# Side-chain swaps in a minibinder for ribosomal protein L7Ae/L30e/S12e/Gadd45

The target is ribosomal protein L7Ae/L30e/S12e/Gadd45 from Fusobacteriota, or possibly one domain of it.

Target sequence: MKNSDLPERTCAVCRSKKTKDQLFRIVEKNGEFIYDREQKIQSRGSYVCRTHECVKRLLKHRKYKMDISELTKMVDDLKKNSKDYMGILNAMKSSQFLTFGINMVFEDIEKVHFLIIAEDISEKNDKKIISKAKEQGIKYIHYGNKNQLGEVFGKAEINVIGVKNKKVARGLME

Starting binder: MTRFQRELFEIYELYDERGRRKGYSEEEISRHLRRLMWRFQGDRREVEEFIRLAEEELRRKRQ

In silico complex, binder last:
Amino acid sequence: MKNSDLPERTCAVCRSKKTKDQLFRIVEKNGEFIYDREQKIQSRGSYVCRTHECVKRLLKHRKYKMDISELTKMVDDLKKNSKDYMGILNAMKSSQFLTFGINMVFEDIEKVHFLIIAEDISEKNDKKIISKAKEQGIKYIHYGNKNQLGEVFGKAEINVIGVKNKKVARGLME
Amino acid sequence: MTRFQRELFEIYELYDERGRRKGYSEEEISRHLRRLMWRFQGDRREVEEFIRLAEEELRRKRQ
């Protein structure tokens, strides 16, 4: 069913019309714009697509000047809103398409098509896994933290998840 | 300098200037910029190396 009941707004950056759930809301305060994360500020709002492209263009925008901490919040929400990686991972908790931990990923590396790397992985292991991924042509993201990833799969911590199914990996890359 | 590097340097200069006017420390500005650039580029090592070089260049220009 089309969600035509949600109001549409025009993106201030790319001029596309989208429903409000597909847009960030920003509100002017004292000559600068702040991110209205919950869309509750009682003021006239401007809207920006929840896309990396539009947020990246916002960085140098002359009119919509934002504090760097507000931009960081928006970028963090892009990761959460563009793909429901946690929901996808949870749906696969009983599958055999996944390998867990940097050591097992390296052992199965020829079968791995996509990597999910915990954001709090050690710098040493981060360098190792990224180097291997580039060598093998495997795309990757940084997402969540070790405890969050482990919790989904009933483990204490997971630093890296390898996706060993080509179709599943393709869906995660988009 | 590549197009990628030029764009990153321009962004770094812009937010260093804005952040300093608001009283952010150099460390706070760098922390935010690393997070932003890692999210846009995906290559953590290259972003960190470039940020370090950009910080050094800005300090040199300010002497």

Every structure and outcome here is computed, and none is measured in a laboratory.

## 1. Glu10Met + Arg35Met

Glu10, in the binder's first helix, forms a salt bridge with target Lys60. Arg35, in the second, lies against target Thr72 and pairs with Asp76. Relative to the reference (the best design so far, initially the starting binder), the swaps are predicted to disfavor complex formation. The mutant has no reliable placement on the target. Methionine can sustain neither salt bridge, but this comparison cannot apportion the loss.

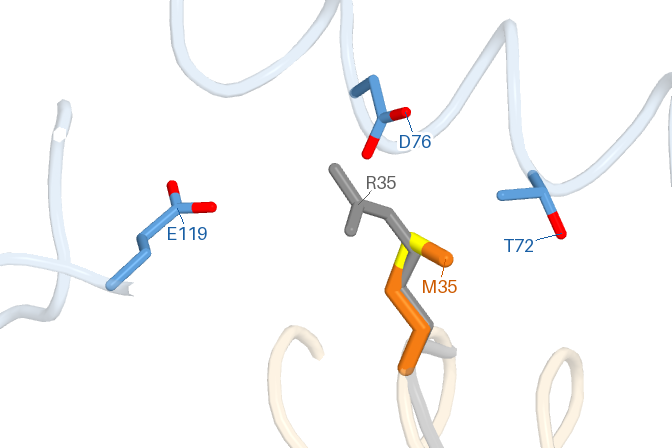
Arg35Met near target Thr72, Asp76 and Glu119, overlaid on the earlier pose, with the old side chain gray, the new one orange and target residues blue. Dashes in these pictures mark polar contacts in a single prediction; some don't hold up in repeat predictions, and the text doesn't count them.

## 2. Arg18Lys

Arg18, in the first helix, rests against target Lys65. With lysine there, binding is expected to decrease, and the binder's position becomes uncertain. Since the charge is conserved, arginine's broad guanidinium group may be what matters, though the contacts do not establish this.

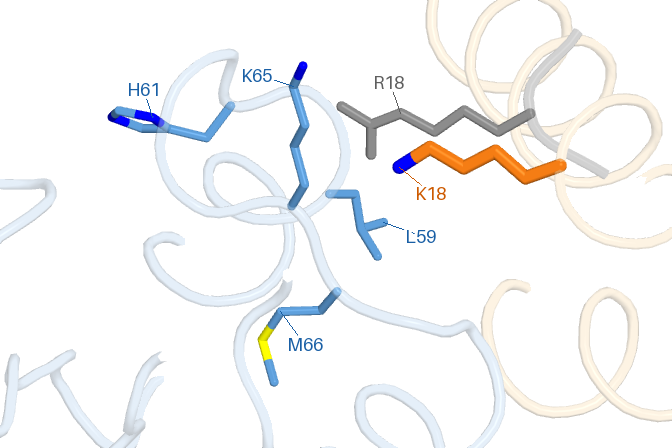
Arg18Lys with target Leu59, His61, Lys65 and Met66.

## 3. His32Tyr

His32, in the second helix, contacts target Ile68 and Ser69 and hydrogen-bonds to Thr72. Once tyrosine is introduced, the modelled binder is neither tighter nor weaker, and the reference stands. Tyr32 lies against all three residues without the hydrogen bond. The larger ring's packing may compensate for that loss.

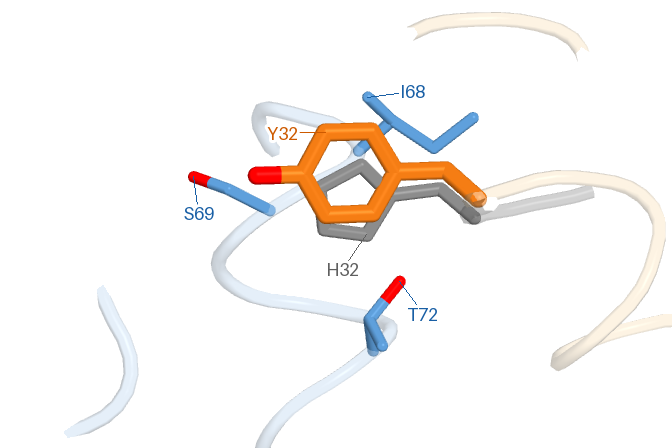
His32Tyr with target Ile68, Ser69 and Thr72.

## 4. Ile29Gln

Ile29, in the second helix, only grazes target Ile68. Glutamine here sends predicted binding down, and no dependable arrangement of the complex emerges. So marginal a contact hardly explains the result; isoleucine may instead support the binder's own hydrophobic packing.

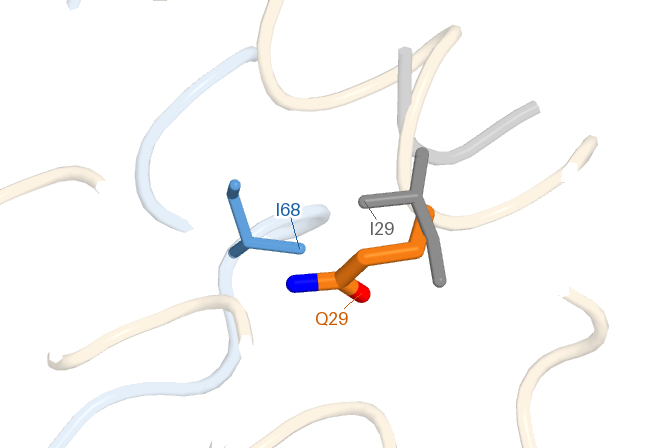
Ile29Gln beside target Ile68.

## 5. His32Thr

Threonine replaces the histidine that meets target Ile68, Ser69 and Thr72. After this swap, the computed affinity is lower, and the docking is too uncertain to assign contacts. Threonine is short and branched near the backbone, so it probably cannot cover the surface that histidine and tyrosine reach.

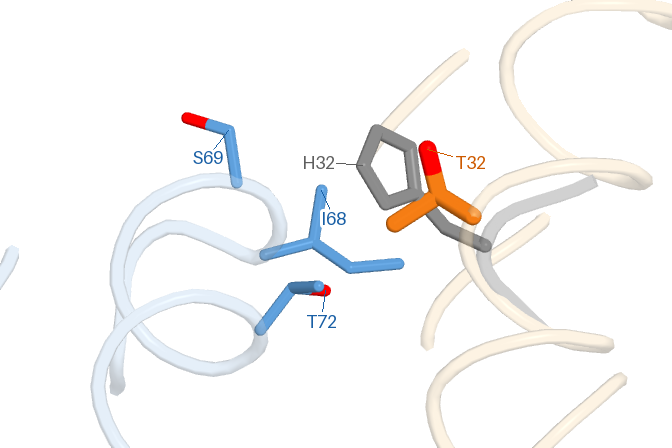
His32Thr with target Ile68, Ser69 and Thr72.

## 6. Lys22Asn

Lys22, in the first helix, forms salt bridges with target Glu32 and Asp67. In a word, the prediction for Lys22Asn is neutral, and the swap is not kept. Asn22 hydrogen-bonds to both acids. Among other adjustments, binder Arg18 gains a hydrogen bond to the backbone of target Met66, while binder Leu36 leaves Ile68. A neutral hydrogen-bond donor apparently serves as well as a charge here.

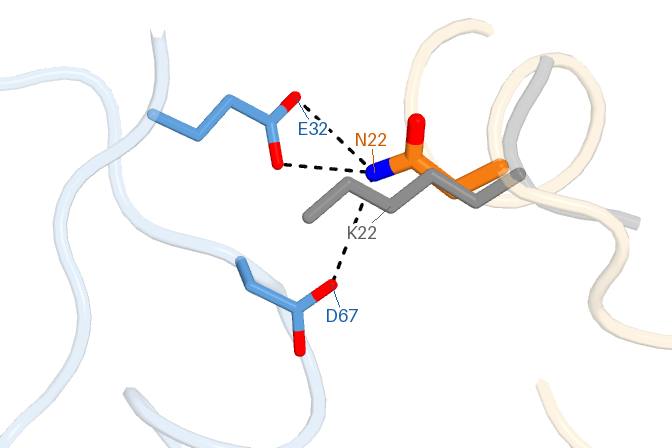
Lys22Asn with target Glu32 and Asp67.

## 7. Arg35Met

This mutant changes only Arg35, the partner of target Thr72 and Asp76. The swap seems to leave predicted complex formation unaffected, so the reference remains. Met35 still touches Thr72, and binder Tyr24 loses contact with Ile68. The Asp76 salt bridge thus appears dispensable, which implicates Glu10Met, alone or in combination, in the first mutant's decline.

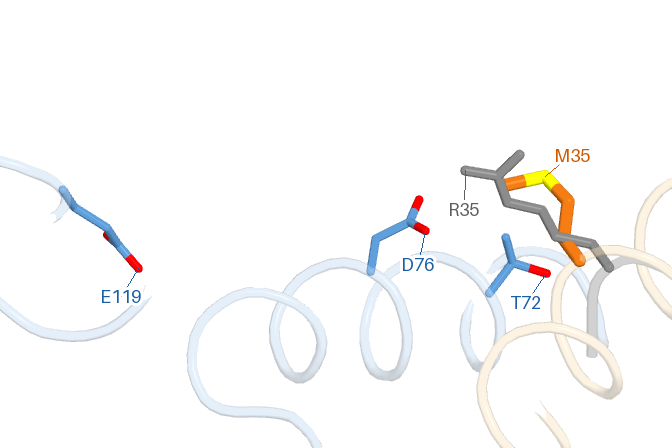
Arg35Met with target Thr72, Asp76 and Glu119.

## 8. Arg35Phe

An aromatic ring now replaces the arginine facing target Thr72 and Asp76. Binding is expected to increase, and this mutant becomes the reference. Phe35 spreads across Thr72, Val75 and Asp76 on one target helix. The binder shifts, bringing its Arg39 against target Lys80 and taking its Ile11 off Leu59. The ring probably buries more nonpolar surface than methionine does, enough to outweigh the lost salt bridge.

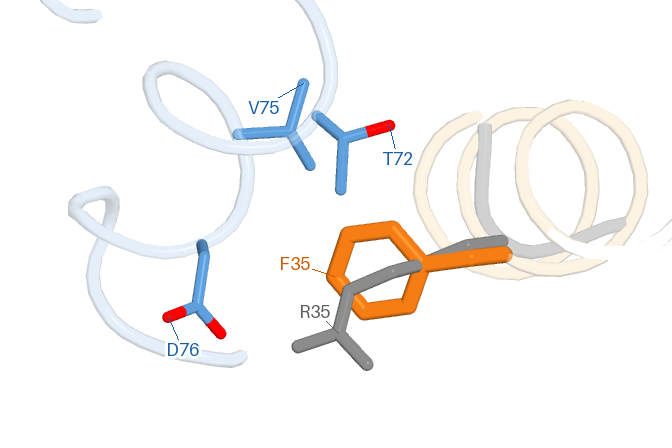
Arg35Phe with target Thr72, Val75 and Asp76.

## 9. Tyr24Phe + His32Met

In the reference, binder loop residue Tyr24 hydrogen-bonds to target Asp67 and Ser69 and leans on Asp67 and Ile68. His32 covers Ile68, Ser69 and Thr72, hydrogen-bonding to the last. With both swaps, the binder is predicted to be far weaker, and it finds no convincing position. Removing tyrosine's hydroxyl and histidine's ring together plausibly undoes the anchoring around Ile68, but neither swap can be singled out.

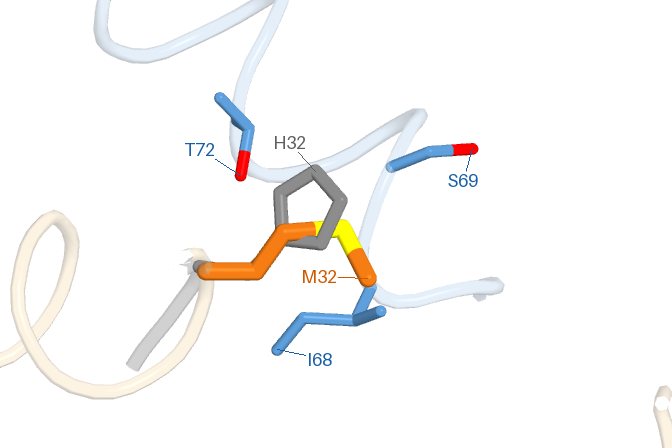
His32Met with target Ile68, Ser69 and Thr72, overlaid on the earlier pose.

## 10. Phe40Trp

Phe40, in the second helix, nestles among target His52, Val55, Lys56, Leu59 and Val75. For Phe40Trp, modelled binding is down. Trp40 adds a hydrogen bond to His52 but loses Val55. The binder moves, regaining its Ile11 contact with Leu59 and giving up that of Arg39 with Lys80. The larger indole probably fits this site less well, despite the added bond.

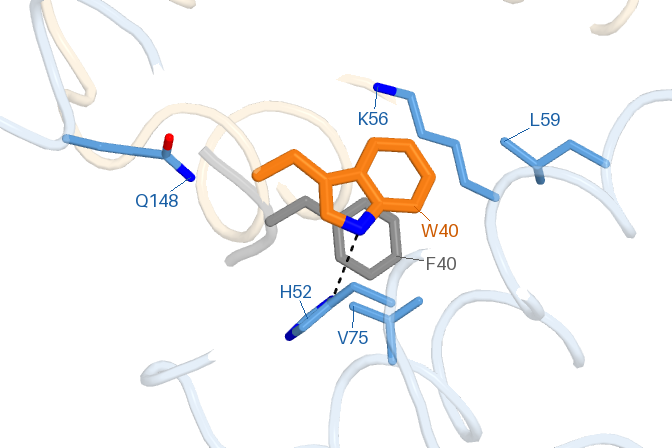
Phe40Trp with target His52, Lys56, Leu59, Val75 and Gln148.

## 11. Ser30Arg + Arg39Leu

Both positions lie in the second helix. Ser30 has no persistent target contact, while Arg39 hydrogen-bonds to the backbone of target Val75 and Leu78 and touches Val75 and Lys80. After the two swaps, predicted affinity is much higher, and both enter the reference.

Arg30 also lacks a lasting contact, but Leu39 settles among target His52, Val55, Lys56 and Val75. The binder repositions so that its Trp38 reaches His52, Val75 and Lys79, while its Leu14, Leu36 and Phe40 let go of Lys60, Val75 and His52, respectively. Hydrophobic packing by Leu39 and Trp38 is a plausible explanation, although neither swap is tested alone.

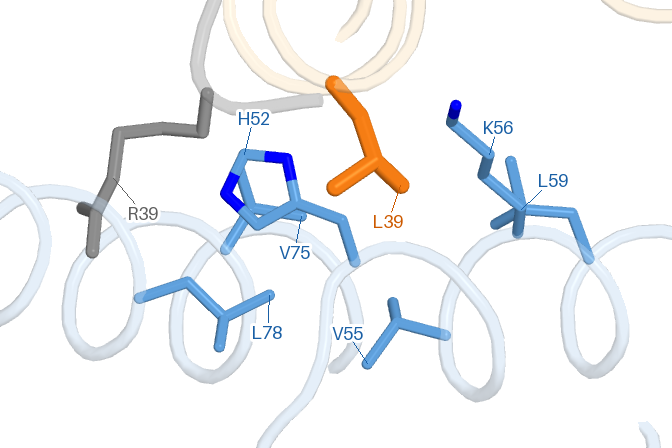
Arg39Leu with target His52, Val55, Lys56, Leu59, Val75 and Leu78.

## 12. Phe40Gln

In the new reference, Phe40 touches target Lys56 and Leu59. The prediction for Phe40Gln, put briefly, is far worse. Gln40 reaches the same residues and binder Arg18 gains Lys65, but binder Trp38 loses His52 and Val75. A polar amide is probably a poor partner for this nonpolar surface. Taken with the tryptophan mutant, this suggests that both size and hydrophobicity matter.

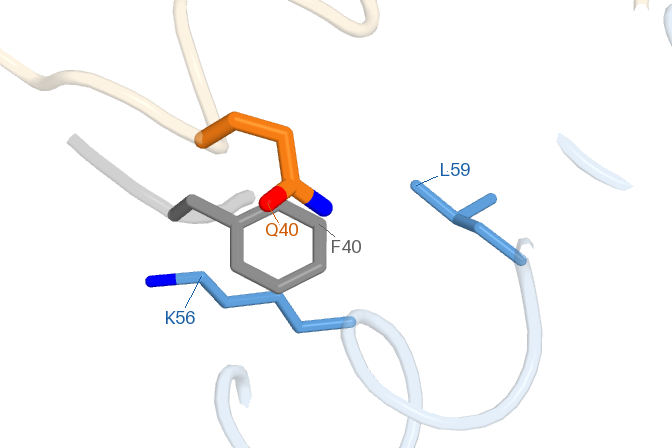
Phe40Gln with target Lys56 and Leu59.

## 13. Arg44Asp

Arg44, in the third helix, makes no consistent contact with the target in the reference. Arg44Asp is predicted to favor complex formation and is carried forward. Asp44 forms a salt bridge with target Lys79, and binder Trp38 extends its contacts to Leu78. Reversing the charge likely turns an idle side chain into a complement for this lysine-rich stretch.

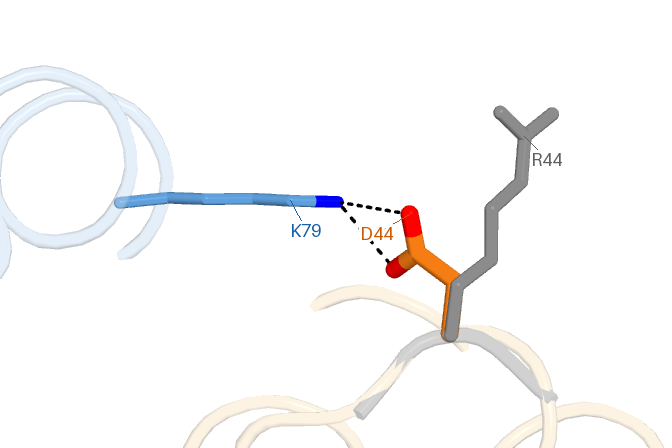
Arg44Asp with target Lys79.

## 14. Phe35Asp

Aspartate replaces the ring lying across target Thr72, Val75 and Asp76. Binding is expected to fall below that of the reference. Asp35 keeps Thr72 and pairs with Lys79, but sits close to the like charge of Asp76. Binder Asp44 loses its own bridge to Lys79, and Trp38 leaves Leu78. The new salt bridge thus seems merely to replace an existing one, at the cost of repulsion and lost packing.

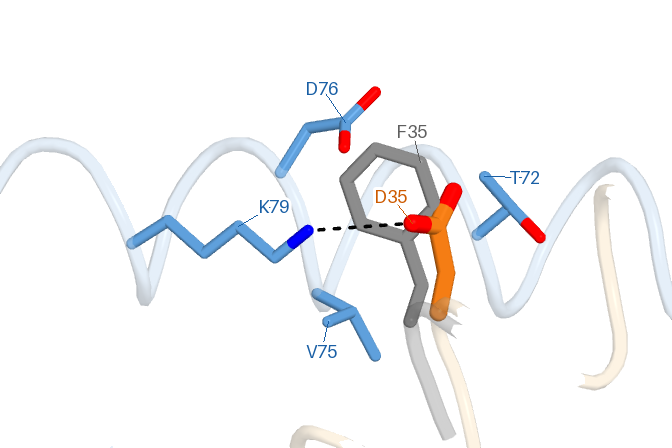
Phe35Asp with target Thr72, Val75, Asp76 and Lys79.

## 15. Phe4Tyr

Phe4, early in the first helix, touches target loop residues Glu119 and Asp120. With tyrosine, the binder is predicted to be no tighter and no weaker, and the reference is retained. Tyr4 holds no regular contact with the target, suggesting that this peripheral interaction contributes little.

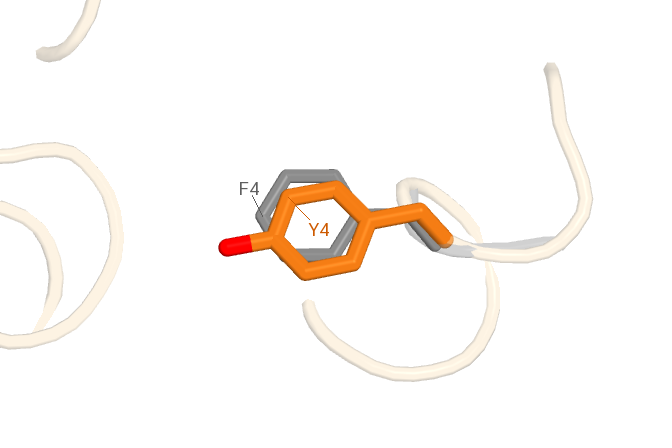
Phe4Tyr, with no target residue near enough to be drawn.

## 16. Leu39Ala + Glu46Pro

Leu39 contacts target His52, Val55, Lys56 and Val75, with a backbone hydrogen bond to His52. Glu46, in the third helix, touches and hydrogen-bonds to target Gln148. For this pair, computed binding is sharply down. Ala39 just brushes His52 and Val75, and Pro46 has no stable target contact. The binder shifts, and although a few contacts return elsewhere, its Trp38 loses His52, Val75 and Leu78. Alanine probably leaves the hydrophobic site underfilled, and proline may disturb the helix; their effects cannot be separated.

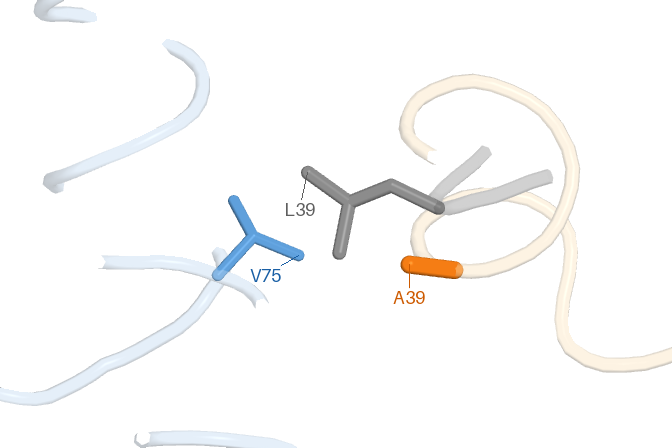
Leu39Ala with target Val75.

## What the predictions favor

The best design is mutant 13, which carries Ser30Arg + Arg35Phe + Arg39Leu + Arg44Asp. Its modelled interface is confident, and it is predicted to bind far better than the starting binder.

Final binder: MTRFQRELFEIYELYDERGRRKGYSEEEIRRHLRFLMWLFQGDDREVEEFIRLAEEELRRKRQ

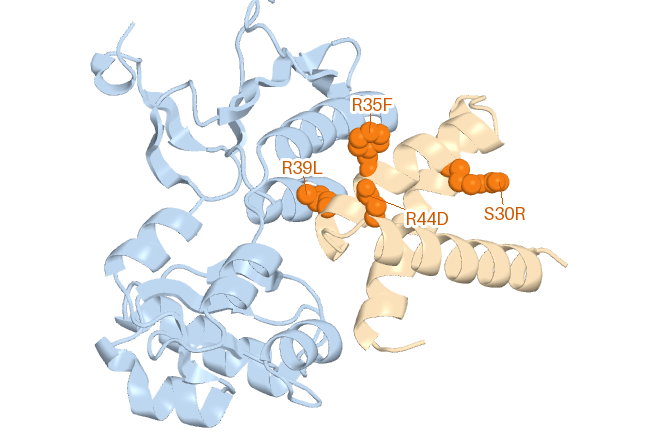
The final complex, with the target pale blue, the binder pale orange and side chains that differ from the start as orange spheres.

The predictions favor a hydrophobic face on the binder's second helix, set against the target surface around Val55, Leu59, Thr72 and Val75. Phenylalanine is preferred at binder positions 35 and 40. Leucine at 39 appears suitable, though it is only ever changed alongside another residue. Trp38 is never swapped, but its contacts grow and shrink with several gains and losses.

Around this core, the favored design pairs binder Asp44 with target Lys79 and Glu10 with Lys60, and retains Arg18, Tyr24 and Ile29. Position 32 accepts a histidine or tyrosine ring, position 22 lysine or asparagine, and position 4 phenylalanine or tyrosine.

The predictions disfavor an acid at binder position 35 beside target Asp76, a bulkier or polar side chain at 40, and a short one at 32. They also argue against removing the hydrogen-bonding groups at 24 and 32 together, or combining alanine at 39 with proline at 46.